User: The target is a Streptomyces NucA/NucB deoxyribonuclease domain-containing protein: MRLPGFAPTFSLSHTDPKVNESATHIADAQRAITGHPGASTPLHRITDERTISKHRSAMCGRSHAPSGKDCDEYPFAATKEGGNPRRGSIRVISAGDNRTADALLGSCYKSQRVLNSDAYYVHIK

The starting nanobody is: QVKLEESGGGLVQAGRSLRLSCAASEHISGFYFMGWFRQAPGKERESVAVIIIPNDSPSYADSVKGRFTISRDNAKKTLYLQMNSLKPEDTAVYYCAARGVGKDGYDSWGQGTQVTVSS

Co-folded model of the target and the binder:
């Protein structure tokens, strides 16, 4: 049994217009994917760039989203749970939304000291 | 080997419409992504519209949003691009492309069809 409050939580709001598309995608993915990764079970950060690149290649890859758009992945490529098409979700969203959400995640990693292999949760409010 | 063949290009007056077709040699539901790209003379090829096949999720470049619609007919193994309210800036060679499951990018491309929009 994991004790509450020992694993950090990254939060986004689906009503925040800066990250609405990212938040909506994550919420949809958490509902649809078996095991509800990030919600019912934690994600685990990885920092090895080679592994992250392999995760991206298996999911969004070189999809060449239209101008102003990015291909978004959940679970994130920088997690142990990422990079699995059978247990993951992709969605094309605006690049500005994606960049803002990515910056907030990075800030969360720093402020909550989420290091390589550390567990964390993702909450959409 | 997957073959993609575009058709429906031509010369058209500004404000008019064209519908491009992309006939695939294999069933479309076996792809991960499909999309339409275009290349104008002297410019780099750009993504115009893409669709994530498993979730039927289309996305468009801002320059064509509201005017172009990507769609498909699985029974005919055909991807479409409906292009409304055409502008001279839409003049380009249009390519159909597909990304197979297990690939990290678009691995199948058509030969292209010319679209020319006159003012």
């Amino acid at each position: 049994m994991r004790l509450p409050g020992f694993a950090p939580t990254f939060s986004l709001s689906h009503t925040d217009p800066k990250v609405n598309e990212s938040a909506t995608h994550i919420a949809d993915a958490q509902r649809a994917i078996t095991g509800h990764p990030g919600a019912s079970t934690p994600l685990h950060r990885i920092t090895d760039e080679r592994t992250i690149s392999k995760h991206r290649s298996a999911m969004c890859g070189r999809s060449h989203a239209p101008s102003g758009k990015d291909c978004d992945e959940y679970p994130f490529a920088a997690t142990k749970e990422g990079g699995n098409p059978r247990r993951g979700s992709i969605r094309v969203i605006s690049a500005g939304d994606n960049r803002t959400a990515d910056a907030l995640l990075g800030s969360c990693y720093k402020s909550q000291r989420v290091l390589n292999s550390d567990a964390y949760y993702v909450h959409i409010k | 080997q997957v073959k993609l063949e575009e058709s429906g290009g031509g010369l058209v007056q500004a404000g008019r419409s064209l519908r491009l077709s992309c006939a695939a040699s294999e069933h479309i539901s076996g792809f991960y992504f499909m999309g339409w790209f275009r290349q104008a003379p002297g410019k780099e090829r750009e993504s115009v519209a893409v669709i994530i096949i498993p979730n039927d999720s289309p996305s468009y470049a801002d320059s064509v949003k509201g005017r172009f619609t990507i769609s498909r007919d699985n029974a005919k193994k055909t991807l479409y691009l409906q292009m409304n309210s055409l502008k001279p800036e839409d003049t380009a060679v249009y390519y159909c492309a597909a990304r197979g499951v297990g690939k990290d990018g678009y691995d199948s491309w058509g030969q292209g069809t010319q679209v020319t929009v006159s003012s």

Where do they meet?

Reply: The site centres on target residues S57 to P66, nearby K69, and a strand carrying I90, R91 and V92. The binder's CDR3 and framework meet the first stretch, while CDR1 and CDR2 cover the strand. Numbering is sequential along each chain, not an antibody scheme. Structures and binding outcomes alike come from a model's assessment of each variant's interface, not from measurement.

User: What do the changes F33W and S59L do?

Reply: Binder F33 rests against target S63 and I90, and binder S59 against target V92. Predicted affinity is far lower with this pair. No reliable binding arrangement emerges; both replacements are larger, so crowding is one possibility.

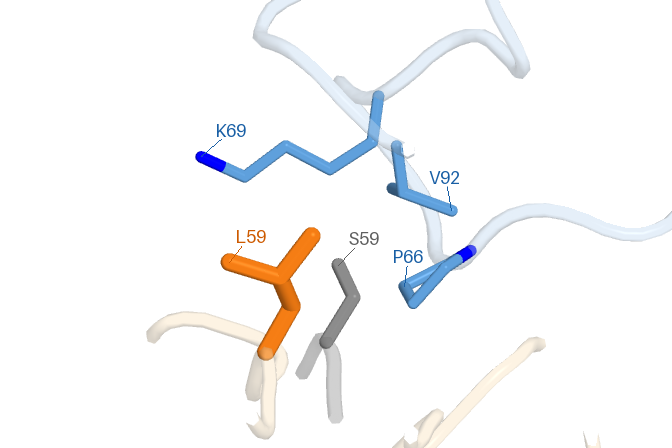
S59L beside target P66, K69 and V92, with the old side chain gray, the new one orange and target residues blue. Only one of the repeated predictions is pictured each time, with dashes for its possible hydrogen bonds; only those that persist from model to model count as bonds in the text.

User: What about S59R with G105I?

Reply: Binder S59 touches target V92, while binder G105 grazes target R62. This step leaves predicted affinity far below the start, with no dependable pose. Arginine may be too long beside V92, or isoleucine may restrict a CDR3 turn that glycine allows.

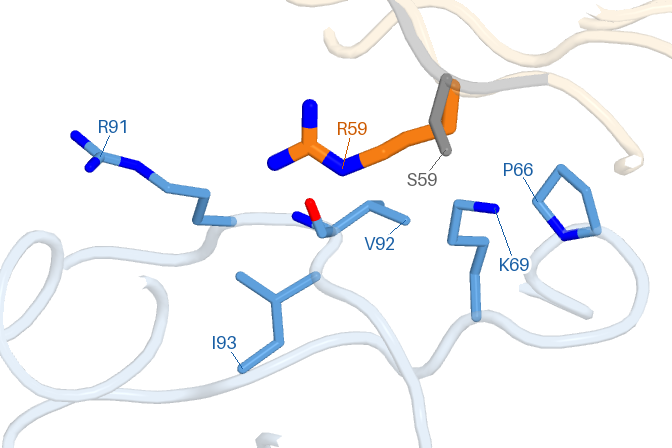
S59R overlaid on the earlier pose, near target K69, R91 and V92.

User: And Y32I with R99Y?

Reply: Binder Y32 lies against target I90. Binder R99 hydrogen-bonds to target S63 and the backbone of target S57, M59 and C60. Predicted affinity drops sharply, and the new contacts are uncertain. Arginine can donate hydrogen bonds to several backbone carbonyls at once, which tyrosine probably cannot reproduce.

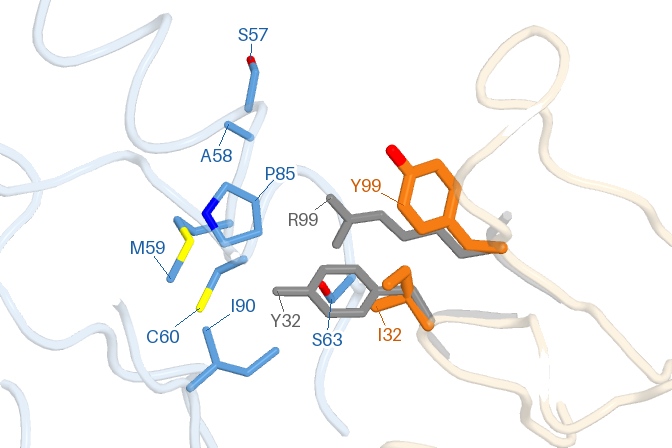
R99Y and Y32I on the earlier pose, with target S57, M59, C60 and I90.

User: How do S59D and D104H fare?

Reply: Binder S59 meets target V92; binder D104 touches target S57 and shares a backbone hydrogen bond with target R62. The variant has much lower predicted affinity and no settled placement. Aspartate's charge may suit the nonpolar valine poorly, or histidine may disturb CDR3.

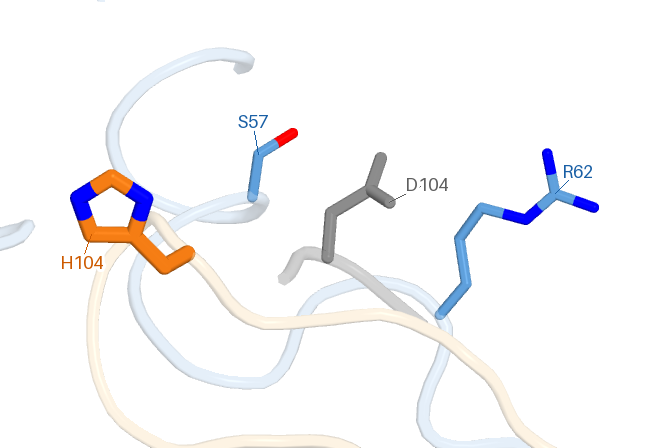
D104H superimposed on the earlier pose, beside target S57 and R62.

User: What happens with I52F and K103G?

Reply: Binder I52 sits against target I90 and R91, and binder K103 only brushes target S57. Predicted affinity is far lower, without a trustworthy pose. A rigid aromatic ring might not fit against the strand, though glycine could also loosen CDR3.

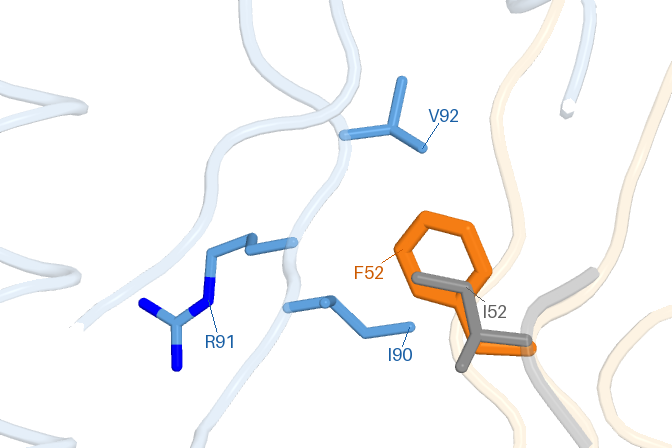
I52F on the earlier pose, next to target I90, R91 and V92.

User: Suppose the changes are G105Q and Y106L?

Reply: Binder G105 skims target R62, while binder Y106 leans on target S63 and hydrogen-bonds to its backbone. A large fall in predicted affinity follows. The pose is unresolved, but leucine lacks tyrosine's hydroxyl, so losing that bond is a plausible cost.

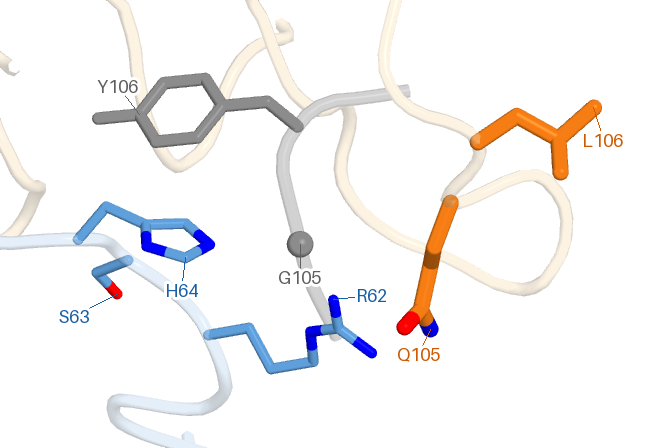
G105Q and Y106L overlaid on the earlier pose, by target R62, S63 and H64.

User: What does F33H with D104H give?

Reply: Binder F33 spans target S63 and I90, and binder D104 contacts target S57 and R62. Predicted affinity is much lower than the start's, and no clear pose forms. Histidine at 33 may be too polar for I90, although D104H, shared with an earlier loss, could be responsible.

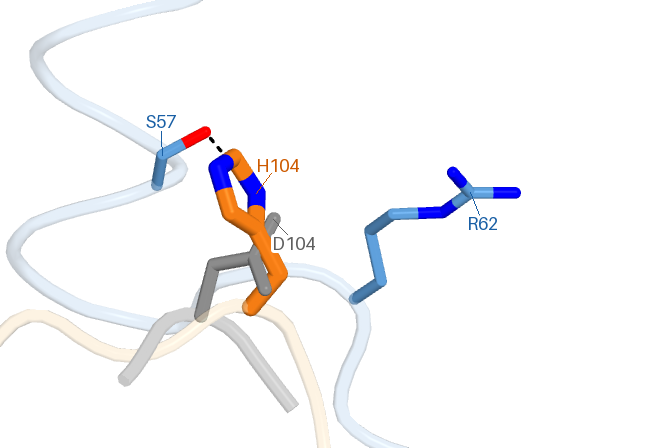
D104H with target S57 and R62.

User: And I52F paired with D56S?

Reply: Binder I52 touches target I90 and R91; binder D56 has no consistent target contact. Here too predicted affinity is far lower, with placement uncertain. Two losses with different partners cast suspicion on phenylalanine's bulk, though neither isolates it.

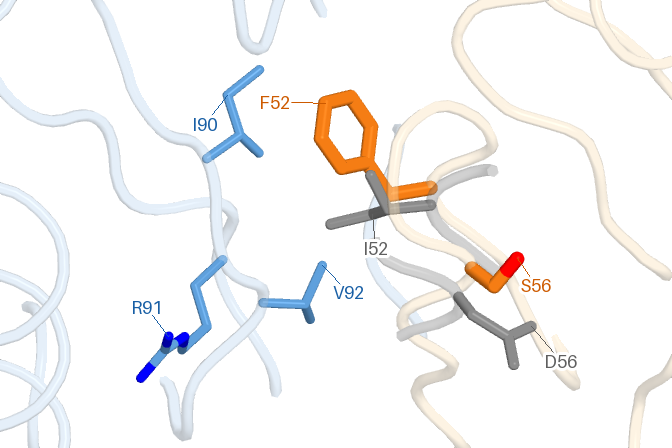
I52F and D56S, shown with target I90, R91 and V92.

User: How about S59W and R99V?

Reply: Binder S59 adjoins target V92, and binder R99 bonds to target S57, M59, C60 and S63. Predicted affinity falls steeply, leaving no credible pose. Valine's side chain cannot make those hydrogen bonds, and tryptophan may overfill the space serine occupies.

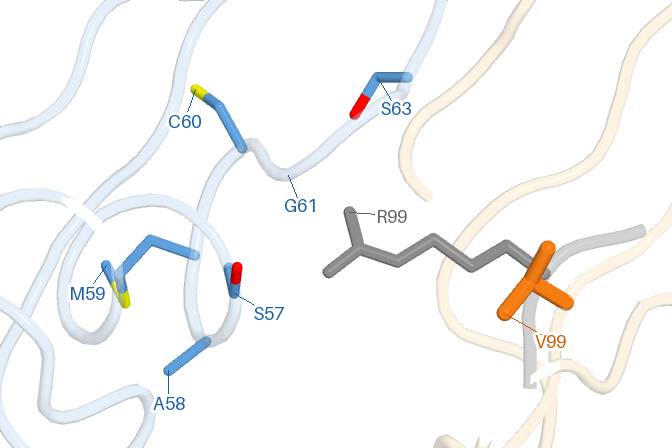
R99V placed on the earlier pose, among target S57, M59, C60 and S63.

User: What comes of I52V with G100R?

Reply: Binder I52 contacts target I90 and R91, while binder G100 makes no lasting contact. Predicted affinity is higher, so this becomes the current lead and both changes carry forward. Binder V52 keeps I90 but gives up R91, and binder R100 finds no steady partner. The contacts don't explain the gain; a smaller side chain may settle better against the strand, or replacing glycine may stiffen CDR3.

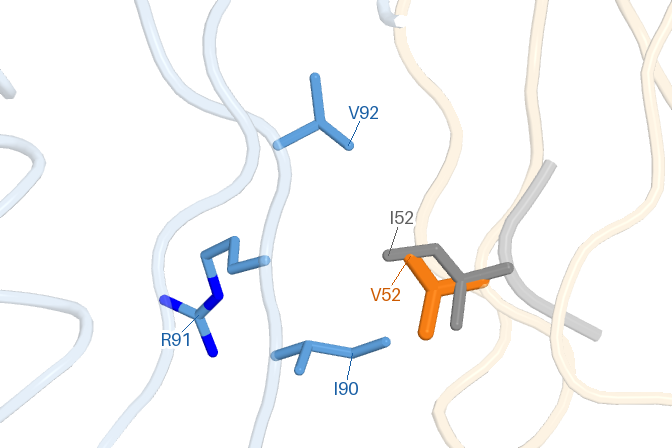
I52V beside target I90, R91 and V92.

User: From that lead, what do N55Q and R99L do?

Reply: Binder N55 hydrogen-bonds to the backbone of target I90, and binder R99 to that of target S57, M59 and C60. Against the current lead, predicted affinity is far lower, and no pose is convincing. Leucine cannot supply arginine's bonds, and glutamine's extra carbon may misplace its amide.

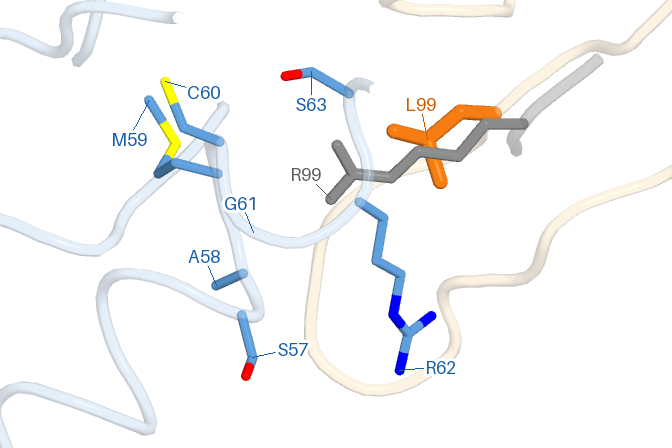
R99L near target S57, M59, C60 and R62.

User: What about V50P and Y106L?

Reply: Binder V50 rests on target P66. Binder Y106 bonds to the backbone of target S63 and, in this lead, lies against both S63 and H64. The pair lowers predicted affinity greatly, with no reliable contacts to inspect. Proline may distort the binder's strand, while leucine again removes the hydroxyl.

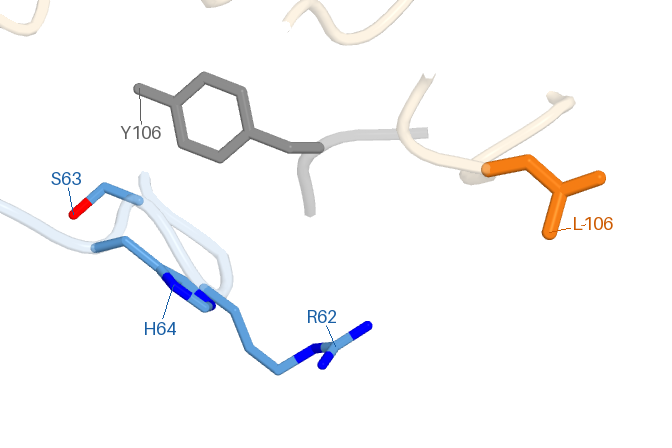
Y106L on the earlier pose, facing target R62, S63 and H64.

User: And Y32I together with R99I?

Reply: Binder Y32 now touches target M59 and I90, and binder R99 holds the target backbone at S57, M59 and C60. Predicted affinity is much lower, and the binder shifts position. Its I32 retains only I90, while its I99 lies against target R62 and H64. Binder F33 trades target I90 for V92, binder D104 loses target S57 and its backbone bond to target R62, and binder D107 gains a salt bridge to R62. These new contacts apparently cannot make up for the lost ones.

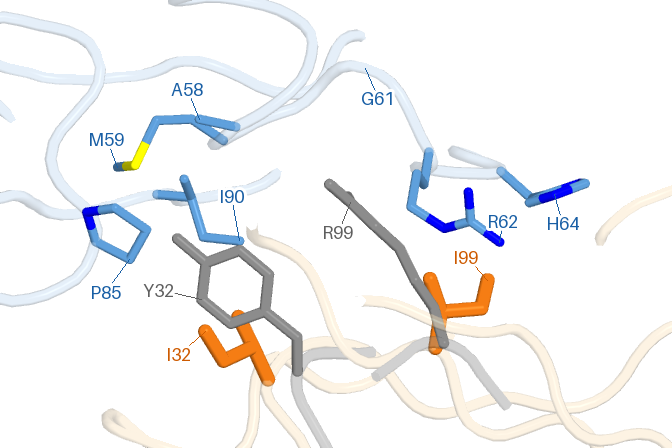
R99I and Y32I with target M59, R62, H64 and I90.

User: How does R99L with Y106Q turn out?

Reply: Both original binder residues hydrogen-bond to the target backbone, R99 at S57, M59 and C60, and Y106 at S63. Predicted affinity ends far below the current lead's, with the pose undetermined. Leucine forfeits arginine's bonds, and glutamine, though polar, probably cannot mimic a ring lying against target S63 and H64.

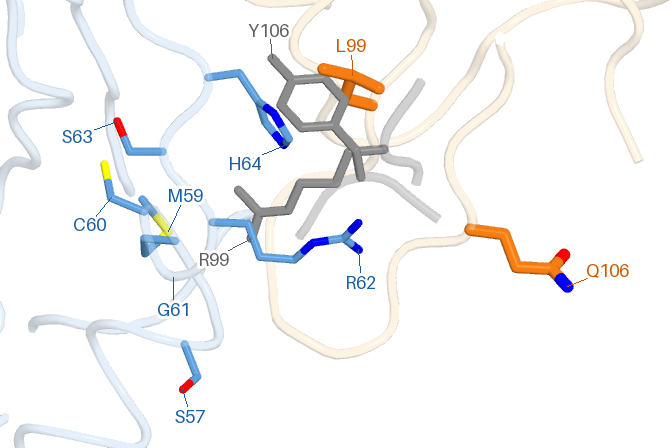
R99L and Y106Q alongside target S57, M59, C60, S63 and H64.

User: What happens with F33M and P54Q?

Reply: Binder F33 touches target S63 and I90, whereas binder P54 has no regular target contact. This step has higher predicted affinity, and both changes join the current lead. Binder M33 keeps the same two partners, and binder Q54 gains none. Flexible, nonpolar methionine may fit better than a ring, or removing proline may relax CDR2; the contacts cannot distinguish these.

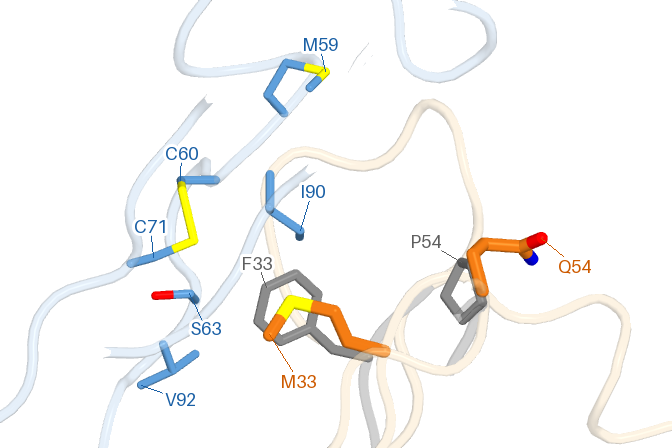
F33M and P54Q with target M59, S63, I90 and V92.

User: Which design is best overall?

Reply: It carries F33M, I52V, P54Q and G100R: QVKLEESGGGLVQAGRSLRLSCAASEHISGFYMMGWFRQAPGKERESVAVIVIQNDSPSYADSVKGRFTISRDNAKKTLYLQMNSLKPEDTAVYYCAARRVGKDGYDSWGQGTQVTVSS

Its predicted affinity is far higher than the start's, and its interface is modelled with confidence. Relative to the start, binder Y32 adds target M59 and P85, binder V101 reaches P85, and binder V50 adds target V92. The backbone of binder Y60 also hydrogen-bonds to target K69.

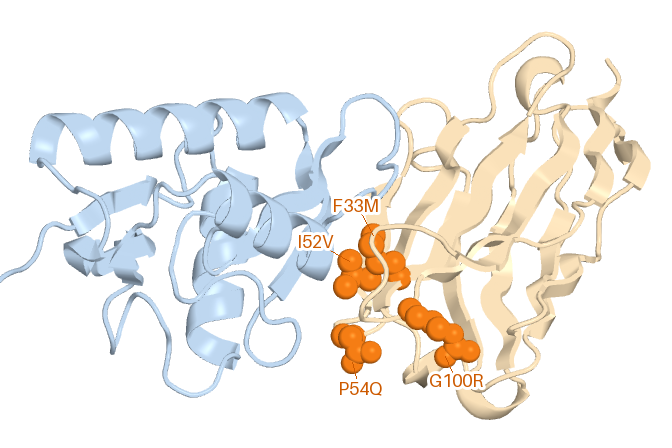
The final complex, with the target pale blue, the binder pale orange and changed side chains as orange spheres.

User: So what does this target want from a binder?

Reply: The predictions favor hydrogen bonds to its exposed backbone: binder R99 to target S57, M59 and C60, binder Y106 to target S63, binder N55 to target I90, and the backbone of binder D104 to target R62. Along the target's I90 to V92 strand, they favor moderate nonpolar side chains, binder M33 and V52, flanked by aromatic Y32 and small S59.

The binder's framework contributes too, with F37 and S47 at target H64 and D62 salt-bridging target K69, though no step tests these.

The predictions argue against replacing binder R99 or Y106, enlarging binder positions 52, 59 or 105, or putting tryptophan or histidine at 33, histidine at 104 or proline at 50. Because every step pairs two changes, each single-position preference remains an inference.